The target is the fimbrial assembly protein of Photobacterium swingsii, given here as a sequence that may be only one domain of it, and the binder is a minibinder of 83 residues.

Target sequence: MKKTTLALAALIALTSGAAMANVKKDYQLNFFAQIEDGFSFERLDGKSWSEAIDIKHSALRDEFESTTVKTMVSLSSTHTQKALEAKLSKPFPVLSKKGDYTQAVALNIHLGGQDLTLGGKKIVKALSTERNALDLVIEPANKKNLASGDYEGTFAIEFEYGV

Starting binder sequence: MILYKLLKQQGVEVIKKLESEEYPDIAFALVKNKDGEEIVVYFRLRDNGMEAYILDEIVDFEEAKKMSFEELLEKVREKNPDL

Modelled complex:
């Protein structure tokens, strides 16, 4: 069986906080997908990976909220019925304040229920099909009293299929 | 450096930390993640934010436990000089 590896890159996107100081901080993350051997990785909300993913800050809880993006991994039939694996290219993604990158919040990234953060390659689908729905969960760490401002971050996912 | 604050936020077990006064924007951490995996992490603070890399293709964890900051940095730059 042939293994195929594809790296995806993300775009940095910026959002502004609300006028009530540290009450609302929004940011966006992007991915790019590269099609190879019939492989695709798409958002199911109709947006491209160049469009940022908004991460909301809860004024009440004084913390960033988790965000789920529903995705689809499509494979040619020659690579199905095998494991679909993924890892982070940079395995410790963060949200950082623009202008002061020492103000940062760690992100846990889950795909298909697997925590990819600070980890190696994970099986995100044990028995792949031509279309594999996977939840991408972006889970910021709980950190209080963050300085107001725009926060940004990126990460990239590498897939391996036909394993 | 903020990397240890970020690691603490993740709740991972930090086995060894390596820092240098000469390179205050760089650090290494040997950690056990939530799945029990032992990994070597290379942190770099750049103008556009914090970067982190797993060094499992560059150095073995047991090997890294015996190395100094300077030895690890030399190995990283030997294998990938752009880091």
């Amino acid at each position: 069986m042939k293994k195929t590896t594809l790296a995806l890159a993300a775009l940095i996107a910026l959002t502004s906080g609300a006028a009530m100081a540290n009450v609302k901080k929004d940011y966006q993350l992007n991915f790019f997908a590269q099609i190879e051997d019939g492989f695709s990785f798409e958002r199911l909300d109709g947006k491209s990976w160049s469009e940022a993913i908004d991460i909301k800050h809860s004024a009440l809880r004084d913390e960033f909220e988790s965000t789920t993006v529903k995705t689809m991994v499509s494979l040619s039939s020659t690579h199905t019925q095998k494991a679909l694996e993924a890892k982070l290219s940079k395995p410790f993604p963060v949200l950082s304040k623009k202008g002061d990158y020492t103000q940062a919040v760690a992100l846990n990234i889950h795909l298909g229920g697997q925590d990819l953060t600070l980890g190696g390659k994970k099986i995100v689908k044990a028995l792949s099909t031509e279309r594999n729905a996977l939840d991408l969960v972006i889970e910021p760490a709980n950190k209080k009293n963050l300085a107001s401002g725009d926060y940004e971050g990126t990460f990239a996912i590498e897939f391996e299929y036909g394993v | 450096m903020i990397l240890y604050k970020l690691l603490k936020q993740q709740g991972v077990e930090v086995i060894k930390k390596l820092e240098s006064e000469e390179y205050p924007d760089i650090a290494f951490a040997l950690v056990k993640n939530k799945d029990g995996e032992e990994i070597v992490v290379y942190f770099r603070l750049r103008d556009n934010g914090m970067e982190a890399y797993i060094l499992d293709e560059i150095v073995d964890f047991e090997e890294a436990k015996k190395m100094s900051f300077e030895e690890l940095l030399e190995k990283v730059r030997e294998k990938n000089p752009d880091l």

Every structure and every binding effect described below is a computed prediction; none has been measured.

The first round makes three replacements in the binder together: L6S in helix 1, I54V in strand 4 and E57S in a loop. The baseline is the starting design, whose placement on the target is too uncertain for the contacts of L6, I54 or E57 to be read. The predicted annotation for the triple variant is affinity-reducing, so the starting design stays as the baseline. The variant's own placement is equally uncertain. Serine is smaller and more polar than leucine, which may matter at position 6, but the three replacements cannot be separated.

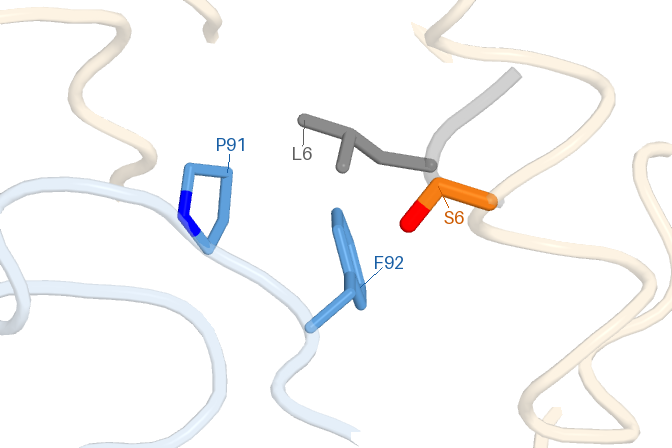
Close-up of L6S, with the old binder laid onto the new pose; the old side chain is gray, the new one orange, and the target's P91 and F92 are blue. In every panel, a dashed line is a polar contact in that particular model; only those that persist from model to model count as bonds in the text.

The next round returns to position 6 with a single replacement, L6Q, again in a baseline whose contacts cannot be read. Of the two, the baseline and the L6Q variant, the better predicted binder is the baseline, which is kept. The variant gives no dependable contacts either. Since nothing else changes, the loss belongs to glutamine itself, and a plausible reason is that its polar side chain replaces a greasy one.

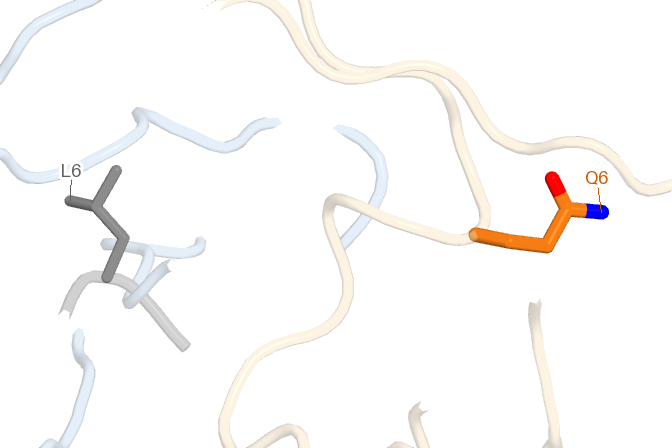
Close-up of L6Q, with the old binder laid onto the new pose; no target residue is close enough to be drawn.

The following round combines I2Q in helix 1, N33W in strand 2 and E37W in strand 3. The old residues' contacts are still unreadable. With these replacements in place, the target is predicted to be engaged worse than by the baseline, which remains the starting design. No trustworthy contacts emerge for Q2, W33 or W37. Two of the replacements bring in large aromatic rings and the third adds polarity, and the result does not show which of them costs affinity.

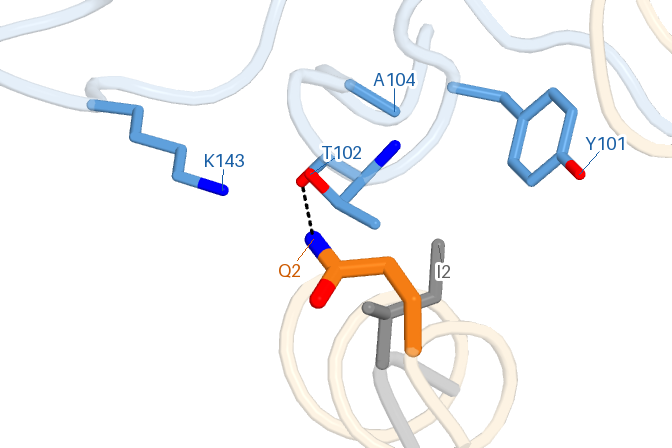
Close-up of I2Q, with the target's Y101, T102, A104 and K143 drawn.

Two replacements come next: L3I in helix 1, which keeps a nonpolar side chain of the same size, and V12D in a loop, which puts a negative charge where there was a nonpolar residue. What L3 and V12 touch is not known. Predicted affinity for the double variant goes up, and it becomes the new baseline. Its placement is now clear enough to read, yet neither I3 nor D12 holds a lasting contact with the target. The contacts therefore do not explain the gain, and the two replacements share it.

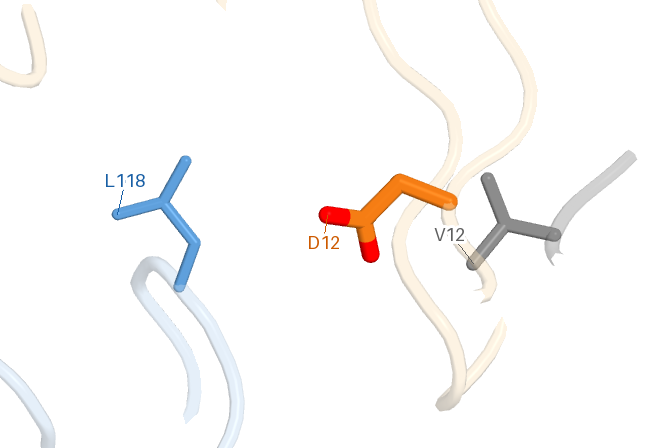
Close-up of V12D, with the target's L118 drawn.

With contacts now readable, the next round pairs L6A in helix 1 with N48S in a loop. In the baseline, L6 lies against the target's F92, V94, A104, V105 and A106, while N48 has no lasting target contact. For the double variant, binding to the target probably deteriorates markedly, and the baseline is retained. The variant's contacts cannot be trusted. Alanine offers much less nonpolar surface than leucine, which is the likelier source of the loss, although N48S is not tested apart from it.

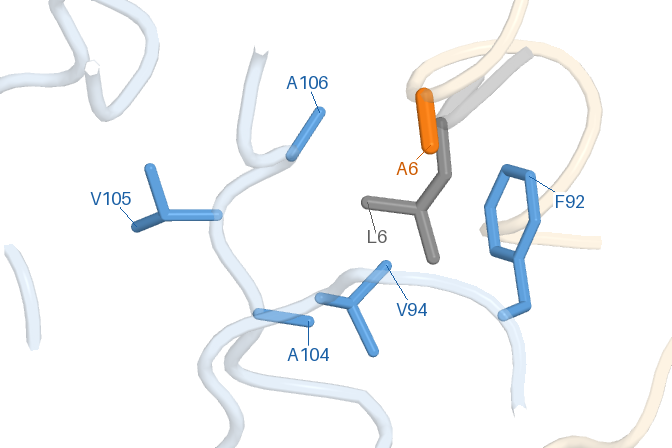
Close-up of L6A, with the target's F92, V94, A104, V105 and A106 drawn.

Three binder residues change in the next round: K34D in a loop, and E37A and F43V in strand 3. K34 hydrogen-bonds to the target's N108, forms a salt bridge with D115 and rests on T117; E37 makes only slight contact with G119 and G120; F43 lies against F92. With all three, the binder is predicted to grip the target much worse, and the baseline does not move. The new contacts are not resolved. K34D would set a negative charge near the target's own D115, a likely source of repulsion, but the smaller side chain at position 43 may contribute too.

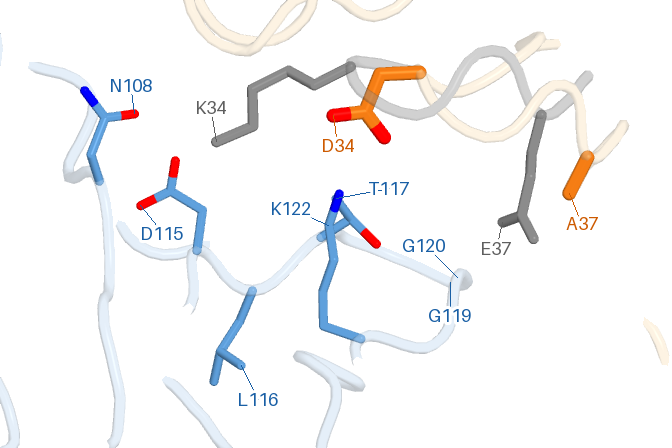
Close-up of K34D and E37A, with the target's N108, D115, L116, T117, G119, G120 and K122 drawn.

Position 2 in helix 1 is then tested alone, with I2K. The isoleucine lies against the target's Y101 and T102. The predicted annotation for I2K is affinity-reducing, and I2 stays. K2 has no contact that can be read with confidence. The likely cost is the exchange of a nonpolar side chain for a charged one beside the tyrosine ring.

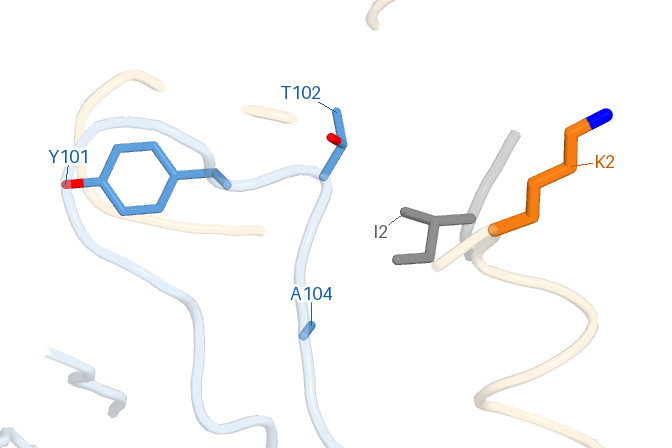
Close-up of I2K, with the target's Y101, T102 and A104 drawn.

The next round changes three residues that face the target: L7W in helix 1, F43Y in strand 3 and Y53H in strand 4. L7 and F43 both lie against the target's F92, and Y53 covers K90. Of the baseline and this triple variant, the better predicted binder is the baseline, by a wide margin, so it is kept. No reliable contacts remain to compare. The replacements add bulk at position 7, a hydroxyl at 43 and a smaller, more polar ring at 53; any of these could disturb the fit, and the round does not say which does.

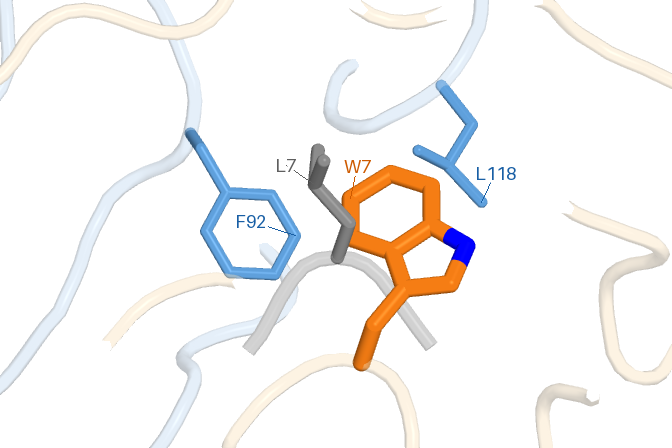
Close-up of L7W, with the target's F92 and L118 drawn.

A single replacement follows, Q10Y in helix 1. Q10 touches the target's F92 and A106, and its side chain hydrogen-bonds to the backbone of P93 and L107. With Q10Y in place, the target is predicted to be engaged far worse than by the baseline, which carries on unchanged. The contacts of Y10 are not resolved. Tyrosine is larger and lacks the amide group of glutamine, so it probably cannot reproduce both the fit and the hydrogen bonds.

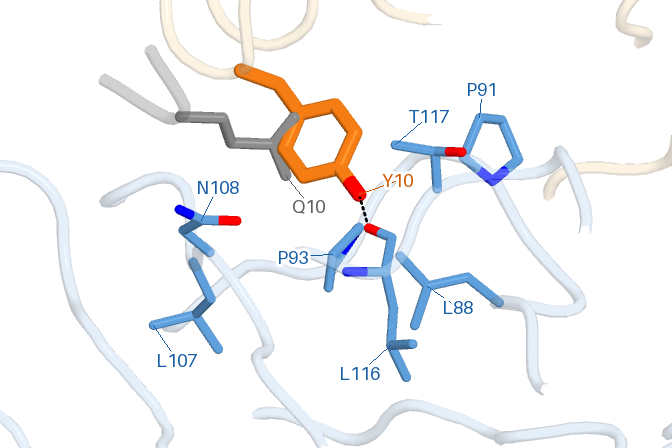
Close-up of Q10Y, with the target's L88, P91, P93, L107, N108, L116 and T117 drawn.

In strand 4, M50G removes a whole side chain. M50 makes only light contact with the target's P91, F92 and V94. Predicted affinity for the M50G variant goes down, and methionine is retained. The new contacts are uncertain. Glycine gives up the nonpolar surface and also makes the chain more flexible, so the loss may reflect the strand as much as the light contacts.

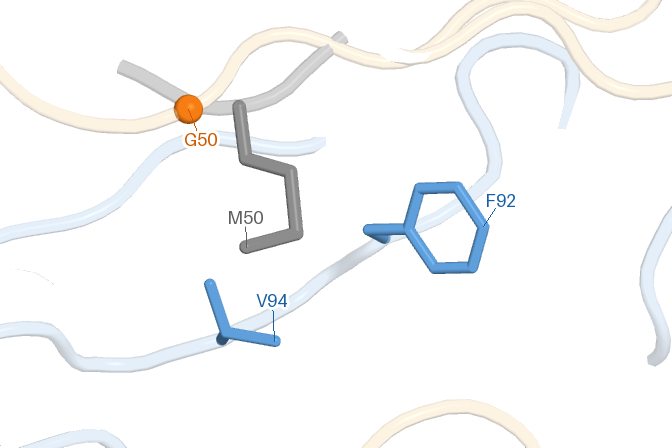
Close-up of M50G, with the target's F92 and V94 drawn.

Position 6 is now tested with a larger nonpolar residue, L6F. As before, L6 lies against the target's F92, V94, A104, V105 and A106. For the L6F variant, binding to the target probably deteriorates sharply, and the baseline keeps its leucine. F6 yields no dependable contacts. Since phenylalanine is also greasy, polarity cannot be the problem here; its greater size is the more likely one.

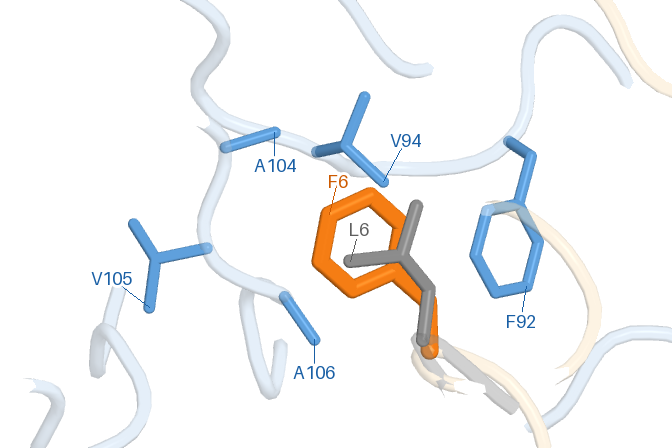
Close-up of L6F, with the target's F92, V94, A104, V105 and A106 drawn.

The next round pairs E37D in strand 3 with K75L in helix 3. E37 touches the target's G119 and G120 only lightly, and K75 has no lasting target contact. With both replacements, the binder is predicted to grip the target about the same, and the baseline is left as it is. D37 still brushes G120, and L75 remains without a lasting contact. Aspartate keeps the negative charge of glutamate, and little at the interface depends on either position, which fits the flat result.

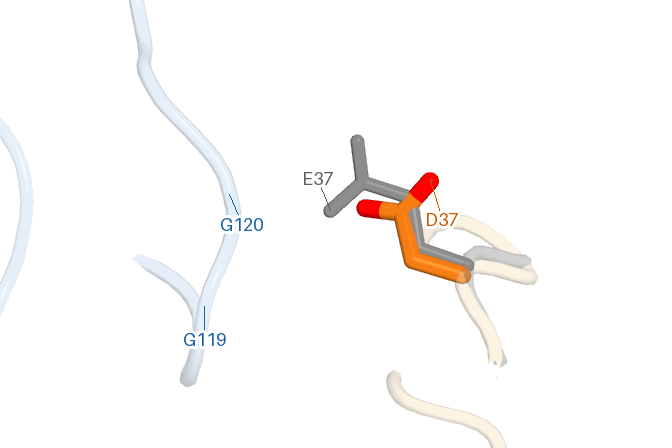
Close-up of E37D, with the target's G119 and G120 drawn.

N33S follows as a single replacement in strand 2. The side chain of N33 hydrogen-bonds to the backbone of the target's L118. The predicted annotation for N33S is strongly affinity-reducing, so asparagine stays in the baseline. No contacts can be assigned to S33 with confidence. Serine is polar as well, but it is shorter and has no amide group, and it probably cannot replace that hydrogen bond.

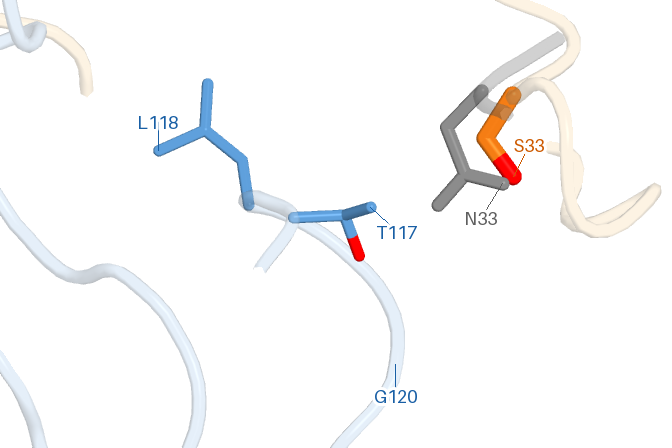
Close-up of N33S, with the target's T117, L118 and G120 drawn.

Three replacements are then made together: V41A in strand 3, and G49L and A52P in strand 4. V41 only grazes the target's L118, G49 has no lasting contact, and A52 lies against F92. Of the baseline and this triple variant, the better predicted binder is the variant, by a wide margin, and it becomes the new baseline. L49 now lies against the target's P91 and T154, P52 covers K90, P91 and F92, and A41 still only grazes L118. Elsewhere, N33 gains contact with T117, I39 with G119 and F43 with L118, while Q10 loses A106. The added nonpolar surface in strand 4 is a likely reason, but the gain belongs to the three together.

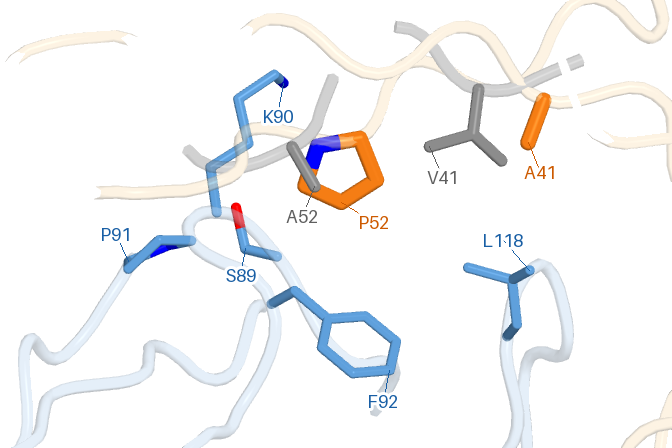
Close-up of A52P and V41A, with the target's S89, K90, P91, F92 and L118 drawn.

The next round takes back one of the three, with P52A in strand 4. P52 lies against the target's K90, P91 and F92. With P52A in place, the target is predicted to be engaged worse than by the baseline, which keeps its proline. A52 touches only K90, and lightly. M50 gains contact with F92 and Y101, but L6 loses F92, N33 loses T117 and I39 loses G119. With L49 and A41 present, then, proline is favored over alanine, probably because it offers more nonpolar surface.

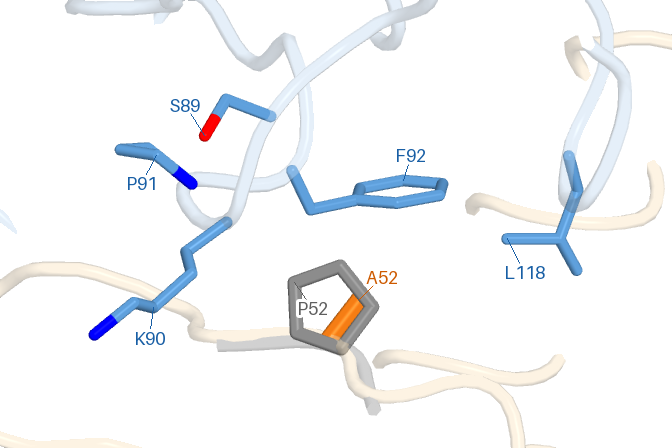
Close-up of P52A, with the target's S89, K90, P91, F92 and L118 drawn.

Another round changes N48E in a loop together with L49A and I54M in strand 4. N48 lies against the target's Y101, L49 against P91 and T154, and I54 against L118 and G119. Predicted affinity for the triple variant goes down, and the baseline stands. E48 makes light contact with K98, G99 and Y101; A49 keeps P91 but loses T154; M54 holds the same two residues as I54. N33 also loses T117, while M50 gains F92. The smaller side chain at position 49 is a plausible cause, though not an isolated one.

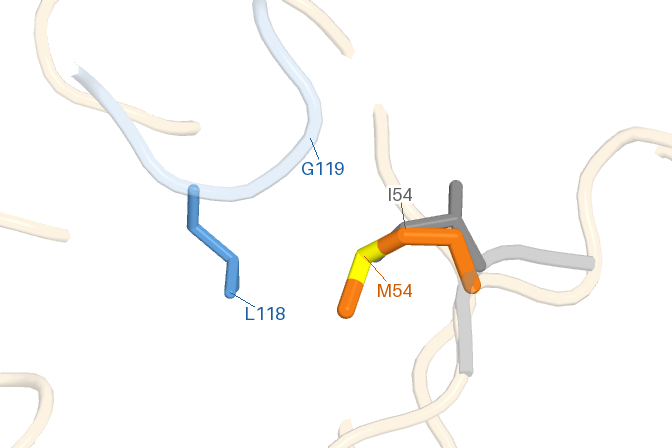
Close-up of I54M, with the target's L118 and G119 drawn.

The loop position 34 is then changed alone, with K34R. K34 hydrogen-bonds to the target's N108, forms a salt bridge with D115 and rests on T117. For the K34R variant, binding to the target probably improves, and R34 enters the baseline. The arginine keeps the salt bridge with D115 and the contact with T117, and its side chain now hydrogen-bonds to the backbone of L116 instead of to N108. Q10 gains contact with N108, including a hydrogen bond from its own backbone. Arginine keeps the positive charge and can form more hydrogen bonds than lysine, which may account for the gain.

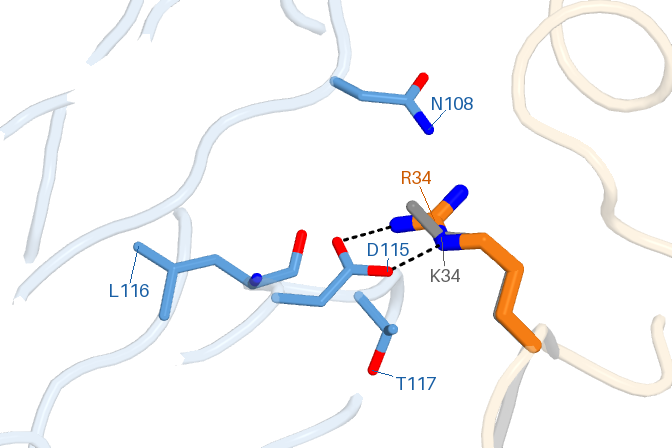
Close-up of K34R, with the target's N108, D115, L116 and T117 drawn.

The K34R variant is the best design overall and is predicted to bind far better than the starting design. It carries L3I, V12D, K34R, V41A, G49L and A52P.

Final binder sequence: MIIYKLLKQQGDEVIKKLESEEYPDIAFALVKNRDGEEIVAYFRLRDNLMEPYILDEIVDFEEAKKMSFEELLEKVREKNPDL

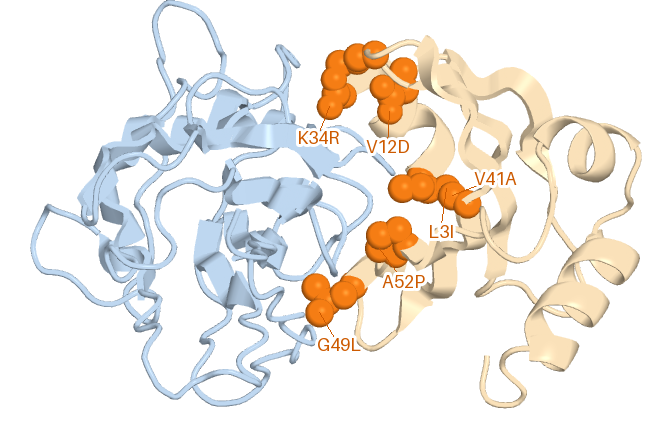
The whole final complex, with the target in pale blue, the binder in pale orange, and the side chains that differ from the start shown as orange spheres.

Taken together, the predictions favor a binder that meets this target in three ways. The first is a greasy contact from helix 1. L6 sits at its center, against the target's F92, V94, A104, V105 and A106, and the predictions favor leucine exactly: glutamine and phenylalanine each lose when tried alone, and serine and alanine lose in combinations. I2 should stay nonpolar beside Y101 and T102, since lysine alone is unfavorable. Q10 should remain glutamine, which hydrogen-bonds to the target's backbone where tyrosine fails.

The second is a polar contact with the target's loop from D115 to G120. Position 34 needs a positive charge facing D115, with arginine preferred to lysine; aspartate there coincides with a large loss, though in company. N33 should keep its hydrogen bond to the backbone of L118, which serine does not appear to replace. D35 hydrogen-bonds to T117 and forms a salt bridge with K122 in the final design, but it is never varied.

The third is strand 4, which lies along the target's K90, P91 and F92. Proline at position 52 is favored over alanine, and position 50 needs a side chain rather than glycine. Leucine at 49 looks useful, but it is never tested alone. The same doubt covers F43, where valine and tyrosine appear only in losing combinations, and the pair L3I and V12D, whose benefit the contacts leave unexplained. Position 37 tolerates aspartate in place of glutamate, at least alongside K75L. What the predictions advise against is polarity or excess bulk at L6, negative charge facing D115, and the loss of side chains that cover F92.